Q: What chemical problem does this site on the LytTR family transcriptional regulator pose for a nanobody?

A: Acidic and basic side chains lie close together, mixed with hydrophobic groups and loop backbone. A binder must cover this surface while replacing the hydrogen bonds its polar groups make with water. All structures and binding effects here are computed estimates that would need experimental confirmation.

Q: These are the sequences, numbered sequentially rather than by an antibody scheme.

Target: MDRRSRRHHKESHFAVITRGGTEKIELDDILYFESEGRKVHVHTKERKISFNGSMQKVREMLDGRFCCCHGSYEVNLTKVIRLADYMVEVEGGRRLPVSQRRRAEIKGRYQAYLRENFPCNLGDDIV

Starting nanobody: QVQLQESGGGLVQAGGSLRLSCAASGRTSSIYGMGWFRQAPGKEREFVATILWILGIKYYTDSVKGRFTISRDNAKNTVYLQMNSLKPDDTAVYYCAAATSRYSSLPSAEDYDYWGQGTQVTVSS

How do they meet?

A: The binder's CDR2 spans the target's Asp63–Arg65 loop and the helix carrying Arg109, Tyr113 and Glu116. In CDR1, Tyr32 rests on target Gly64, while CDR3 supplies Arg102, which pairs with target Glu74.

Q: What does G26L/R102P/Y103F do?

A: It is predicted to weaken binding greatly, and no reliable pose emerges. Binder Arg102 normally hydrogen-bonds to the backbone of target Arg59 and Phe66, besides pairing with Glu74. Proline can do neither job, a likely cause, although the other swaps may contribute.

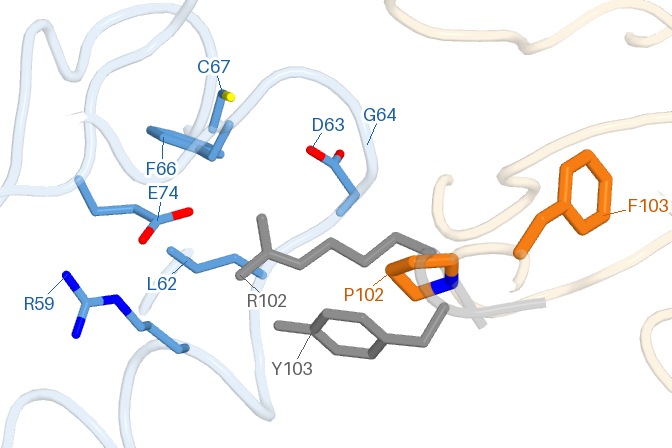
R102P and Y103F near target Arg59, Phe66 and Glu74, with old side chains gray, new ones orange and target residues blue. These views use one predicted model apiece and draw its polar contacts as dashes; the description keeps to bonds found in a majority of the models.

Q: And Y32R/L55I?

A: Predicted affinity decreases sharply, leaving the placement uncertain. Binder Leu55 lies against target Gly64, Arg65, Arg109 and Tyr113, where isoleucine's branching nearer the backbone may fit poorly. Arginine also replaces the ring covering target Gly64, so either swap could be responsible.

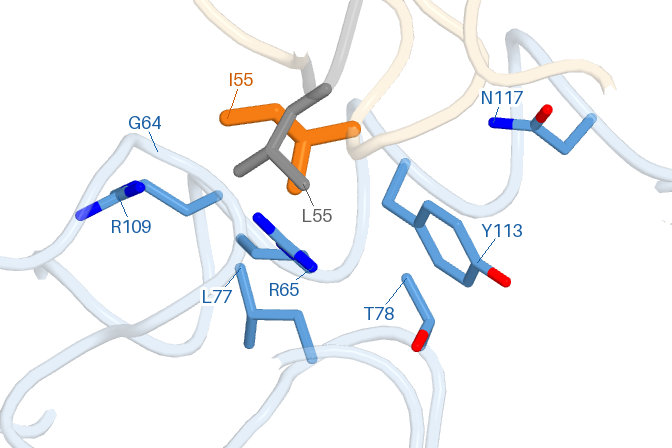
L55I near target Gly64, Arg65 and Tyr113.

Q: How does Y32K/K58W/Y103F fare?

A: It ranks far lower, without a dependable pose. Tryptophan cannot reproduce the salt bridge from binder Lys58 to target Glu116, and lysine lacks the flat face that Tyr32 offers target Gly64. Both losses plausibly matter.

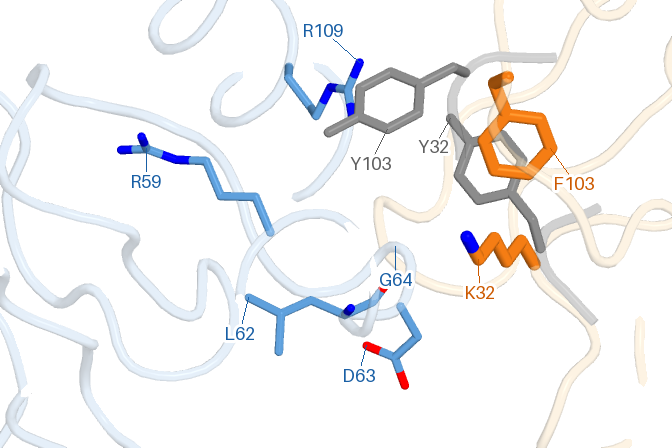
Y32K and Y103F near target Arg59 and Gly64.

Q: What about S29F/A99G/L106G?

A: Predicted binding is greatly reduced, with no settled arrangement. The old contacts explain little: binder Ser29 only grazes target Glu11, and the other two residues have no lasting contact. Two new glycines might make CDR3 too flexible.

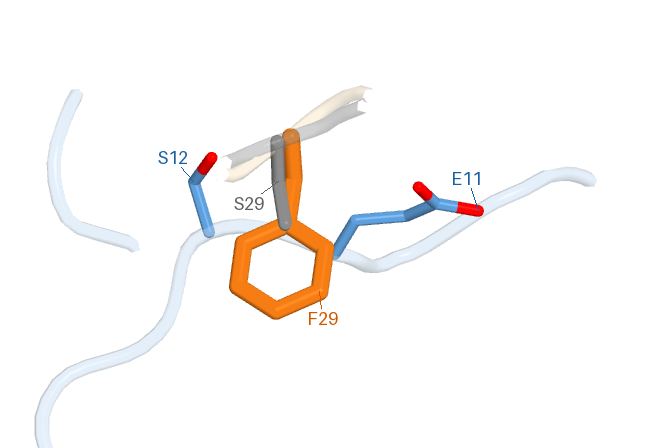
S29F near target Glu11 and Ser12.

Q: What happens with L52E/W53R/G56R?

A: This is predicted to strengthen binding, and it becomes the current lead. Where leucine had no stable contact, binder Glu52 forms a salt bridge with target Arg109. Binder Arg53 has no steady partner, and Arg56 only brushes target Glu116 and Asn117. Leu55 loses its packing on target Arg109, as does Arg102 on target Leu62. The new charge pair may outweigh these losses, but its effect is not isolated.

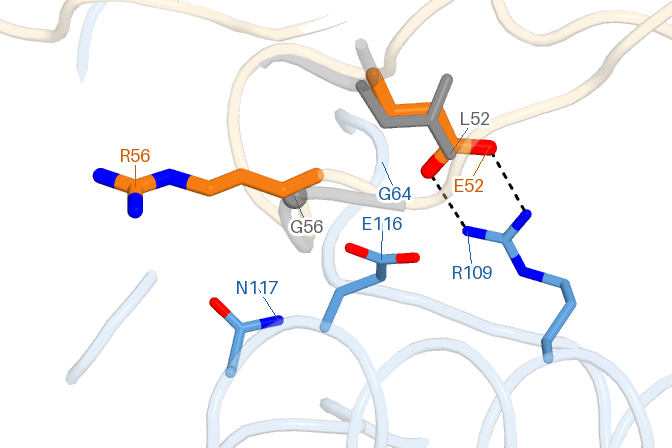
G56R and L52E near target Arg109, Glu116 and Asn117.

Q: With those swaps carried forward, what does S29K/S101Y/R102I do?

A: The variant ranks far below the current lead and has no convincing pose. Binder Ser29 hydrogen-bonds to target Glu11 in the lead, and lysine might suit that acid. Isoleucine, however, lacks Arg102's charge and side-chain hydrogen-bond donors, which may be the greater cost.

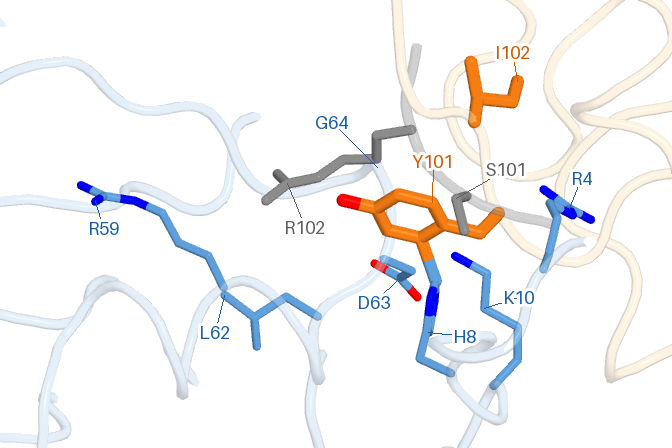
R102I and S101Y near target Arg59, Leu62 and Asp63.

Q: And S29F/Y103F?

A: The pair is predicted to be very damaging, and the pose becomes unreliable. Both swaps remove a hydroxyl. Binder Ser29 bonds to target Glu11, whereas Tyr103 has no steady contact in this lead, making position 29 the more obvious suspect.

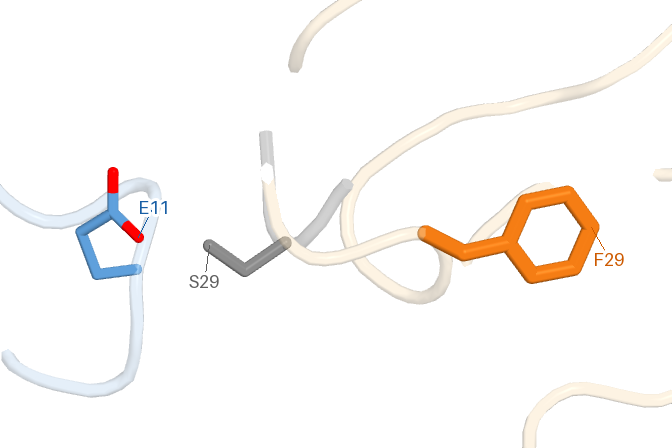
S29F beside target Glu11.

Q: How about R27N/S29F/K58R?

A: Predicted affinity decreases. Binder Phe29 still touches target Glu11 but cannot hydrogen-bond to it, and Asn27 loses arginine's faint contact there. Arg58 preserves the salt bridge to target Glu116, and Arg102 regains target Leu62. However, the Glu52 bridge to target Arg109 disappears, so lost polar contacts may explain the decline.

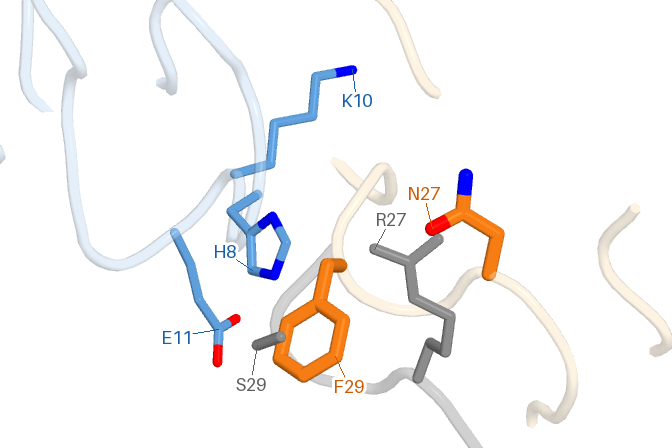
S29F and R27N near target His8, Lys10 and Glu11.

Q: What if the swaps are just S29F/K58R?

A: Predicted binding is reduced much further, with no trustworthy pose. The lead's hydrogen bond from Ser29 to target Glu11 is again impossible. Since only binder position 27 differs from the previous variant, asparagine there appears to soften the damage, for reasons the contacts do not reveal.

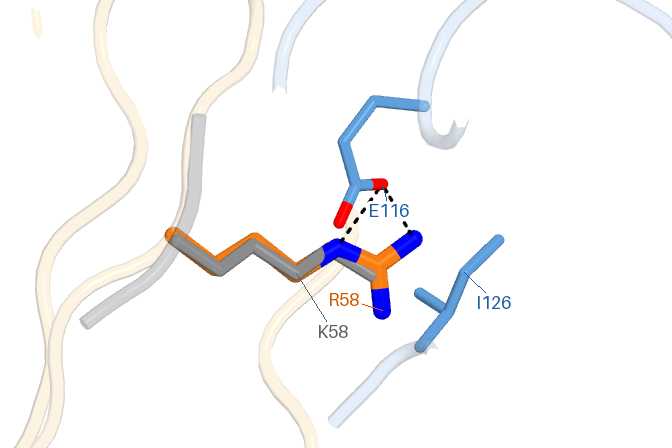
K58R near target Glu116 and Ile126.

Q: What comes of R27Y/E52Q/S101D?

A: It ranks much lower, and its position on the target is unresolved. Glutamine keeps roughly the shape of binder Glu52 but lacks the charge that pairs with target Arg109. That fits a useful salt bridge, though the accompanying swaps prevent a clean test.

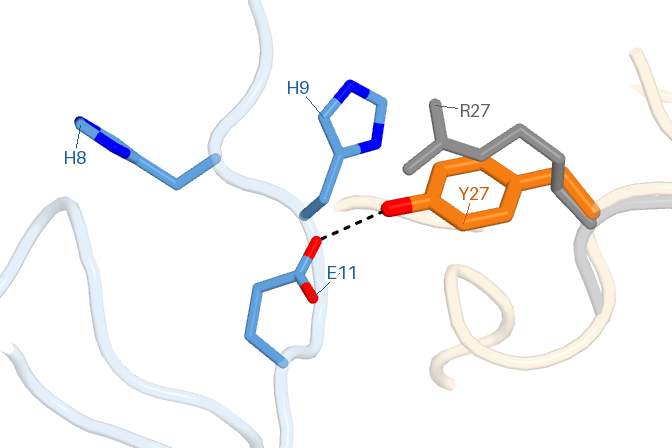
R27Y near target His8, His9 and Glu11.

Q: And S29V/R102F?

A: These swaps are predicted to weaken binding severely, yielding no clear pose. Valine removes the binder hydroxyl facing target Glu11, while phenylalanine removes the charge facing target Glu74. Hydrophobic groups probably compensate these acids poorly for displaced water.

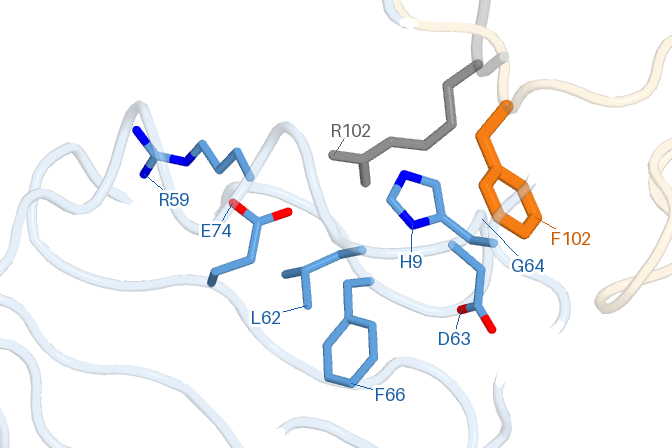
R102F near target Arg59, Phe66 and Glu74.

Q: What does S29H/R53L/Y59D do?

A: Predicted binding is essentially unchanged, so the current lead stays. Binder His29 keeps both the packing and the hydrogen bond with target Glu11, suggesting that a larger polar residue can fit. Position 53 remains without a steady contact. Asp59 loses tyrosine's hydrogen bond to target Arg109, while Arg102 regains target Leu62, so small effects may cancel.

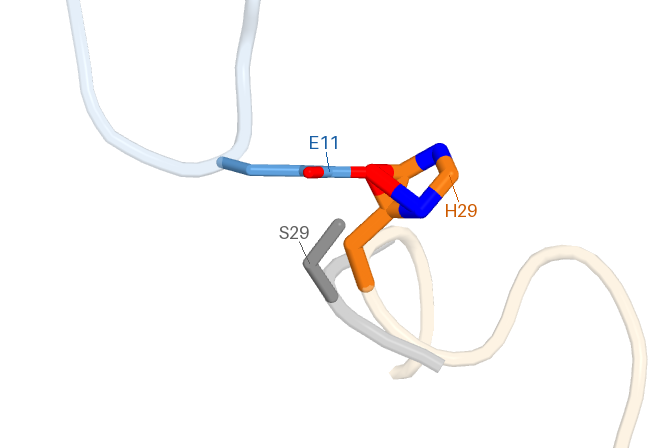
S29H beside target Glu11.

Q: How does S29F/A109P compare?

A: Predicted affinity decreases steeply, and no credible pose is found. Binder Ala109 has no regular contact to lose, while Phe29 removes the hydrogen bond to target Glu11. Every variant with Phe29 so far ranks lower, though it never appears alone.

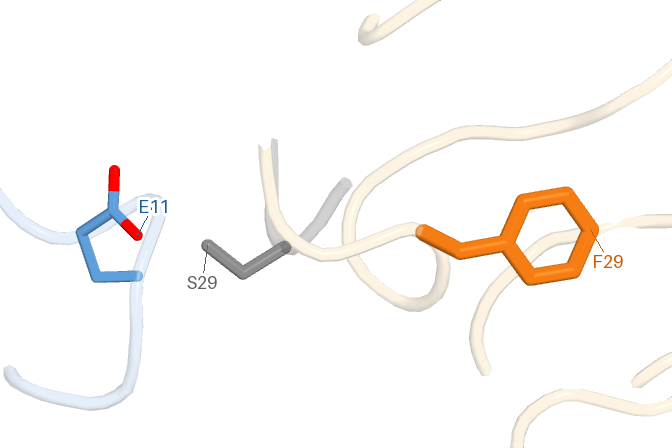
S29F next to target Glu11.

Q: What about S108R/A109P?

A: The pair is predicted to be advantageous and joins the current lead. Neither binder position holds a steady target contact before or after. Elsewhere, Arg102 gains packing and a backbone hydrogen bond with target Leu62. Proline restricts backbone motion, so the effect may come through the shape of CDR3, but neither swap can be credited alone. Its presence here also points to Phe29 as the previous variant's likelier problem.

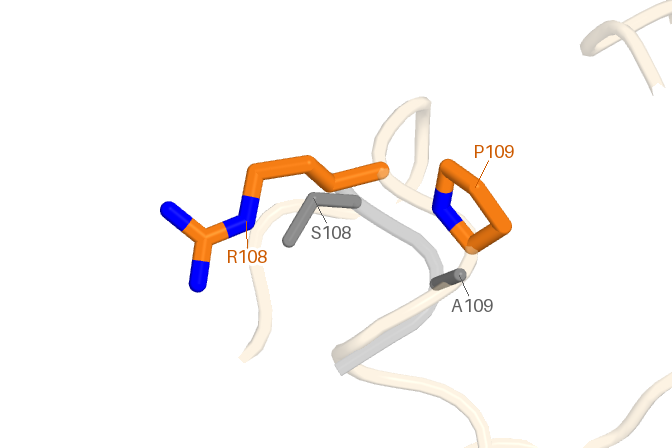
S108R and A109P, with no target residue close enough to be drawn.

Q: On that background, what does R56T/Y103D do?

A: It ranks far lower, with the pose in doubt. In this lead, binder Tyr103 hydrogen-bonds to the backbone of target Arg59, which the short aspartate is unlikely to manage. Threonine also removes a positive charge near target Glu116, although Arg56 makes only glancing contact.

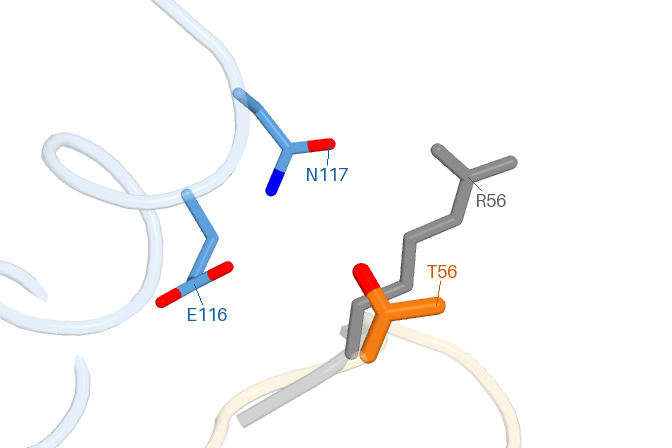
R56T near target Glu116 and Asn117.

Q: And L55S/K58R/Y59H?

A: Predicted binding is heavily reduced, and no pose is well supported. Serine is probably too small and polar to replace binder Leu55 against target Gly64, Arg65 and Tyr113. Arg58 can retain the bridge to target Glu116, as seen earlier, and Tyr59 only skims target Arg109, so suspicion falls mainly on position 55.

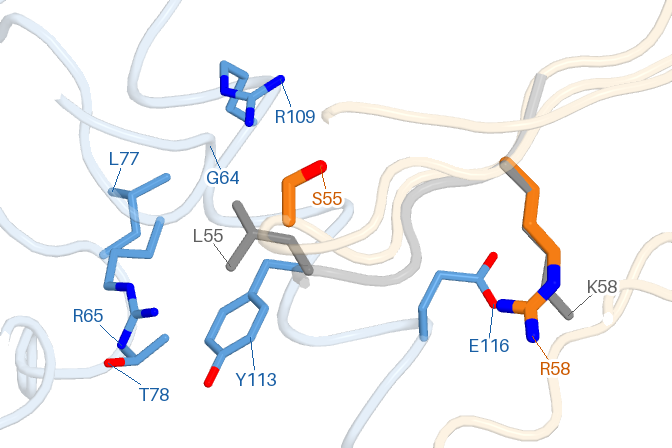
L55S and K58R near target Arg65, Tyr113 and Glu116.

Q: What is the effect of K58I/R102H/Y103I?

A: It is predicted to be highly damaging, with no secure placement. Isoleucines eliminate the binder's salt bridge to target Glu116 and Tyr103's hydrogen bond to target Arg59. Histidine, shorter than arginine and mostly neutral, is unlikely to reach target Glu74 and the backbone of Arg59, Leu62 and Phe66 together.

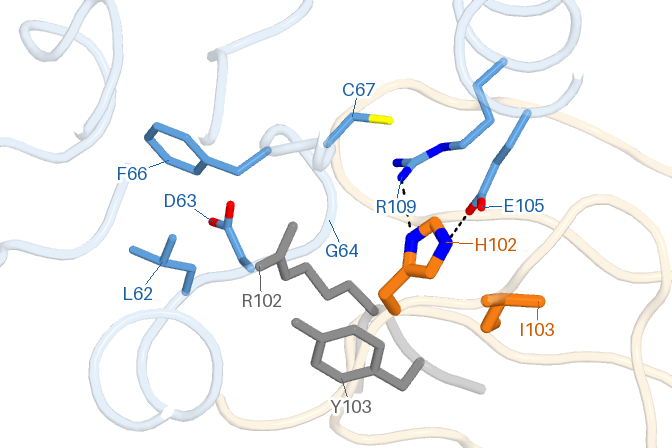
R102H and Y103I near target Leu62, Asp63 and Phe66.

Q: How does S30R/Y32S/R56Y fare?

A: Predicted affinity decreases greatly. Binder Ser32 loses the packing on target Gly64, Arg30 finds no steady partner, and Tyr56 stays peripheral. Glu52 and Ile57 both lose target Arg109. New links form from binder Arg53 to target Glu11, Arg102 to the target's Asp63 backbone, and Tyr103 to target Glu74, but apparently they do not compensate.

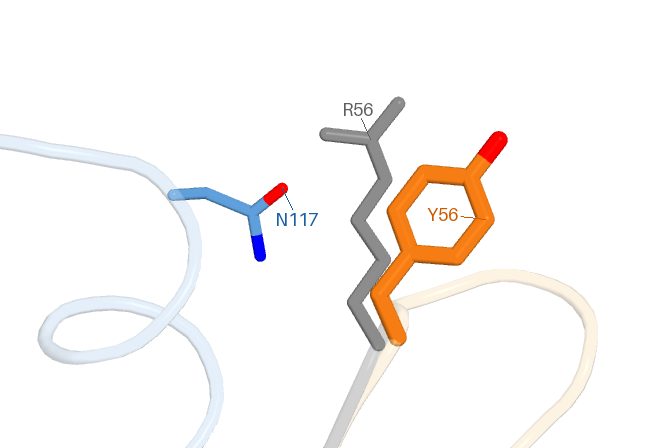
R56Y beside target Asn117.

Q: Which design ranks highest overall?

A: The one carrying L52E/W53R/G56R and S108R/A109P. It ranks far above the start, and its predicted interface is moderately confident.

Final nanobody: QVQLQESGGGLVQAGGSLRLSCAASGRTSSIYGMGWFRQAPGKEREFVATIERILRIKYYTDSVKGRFTISRDNAKNTVYLQMNSLKPDDTAVYYCAAATSRYSSLPRPEDYDYWGQGTQVTVSS

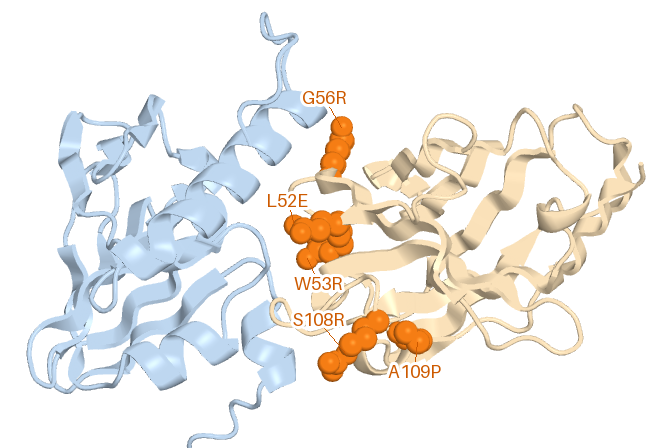
The final complex, with the target pale blue, the binder pale orange and side chains that differ from the start as orange spheres.

Q: What does this target want from a binder?

A: The predictions favor matched charges around a packed center. Binder Arg102 supplies the reach, charge and hydrogen-bond donors for target Glu74 and the backbone of Arg59, Leu62 and Phe66, with Tyr103 also bonding to that backbone. An acid at binder position 52 suits target Arg109, and lysine at 58 suits target Glu116.

Between them, the favored binder keeps Tyr32 over target Gly64 and hydrophobic Ile54, Leu55 and Ile57 against the target's loop and helix, with Leu55's backbone bonding to target Asn117. Position 29 appears to prefer serine or histidine near target Glu11, and Arg108 with Pro109 may support CDR3 indirectly.

The predictions disfavor replacing Arg102 or Tyr103, neutralizing the salt bridges, altering Tyr32 or Leu55, and making position 29 hydrophobic. Because every variant combines swaps, these preferences for individual residues remain inferences.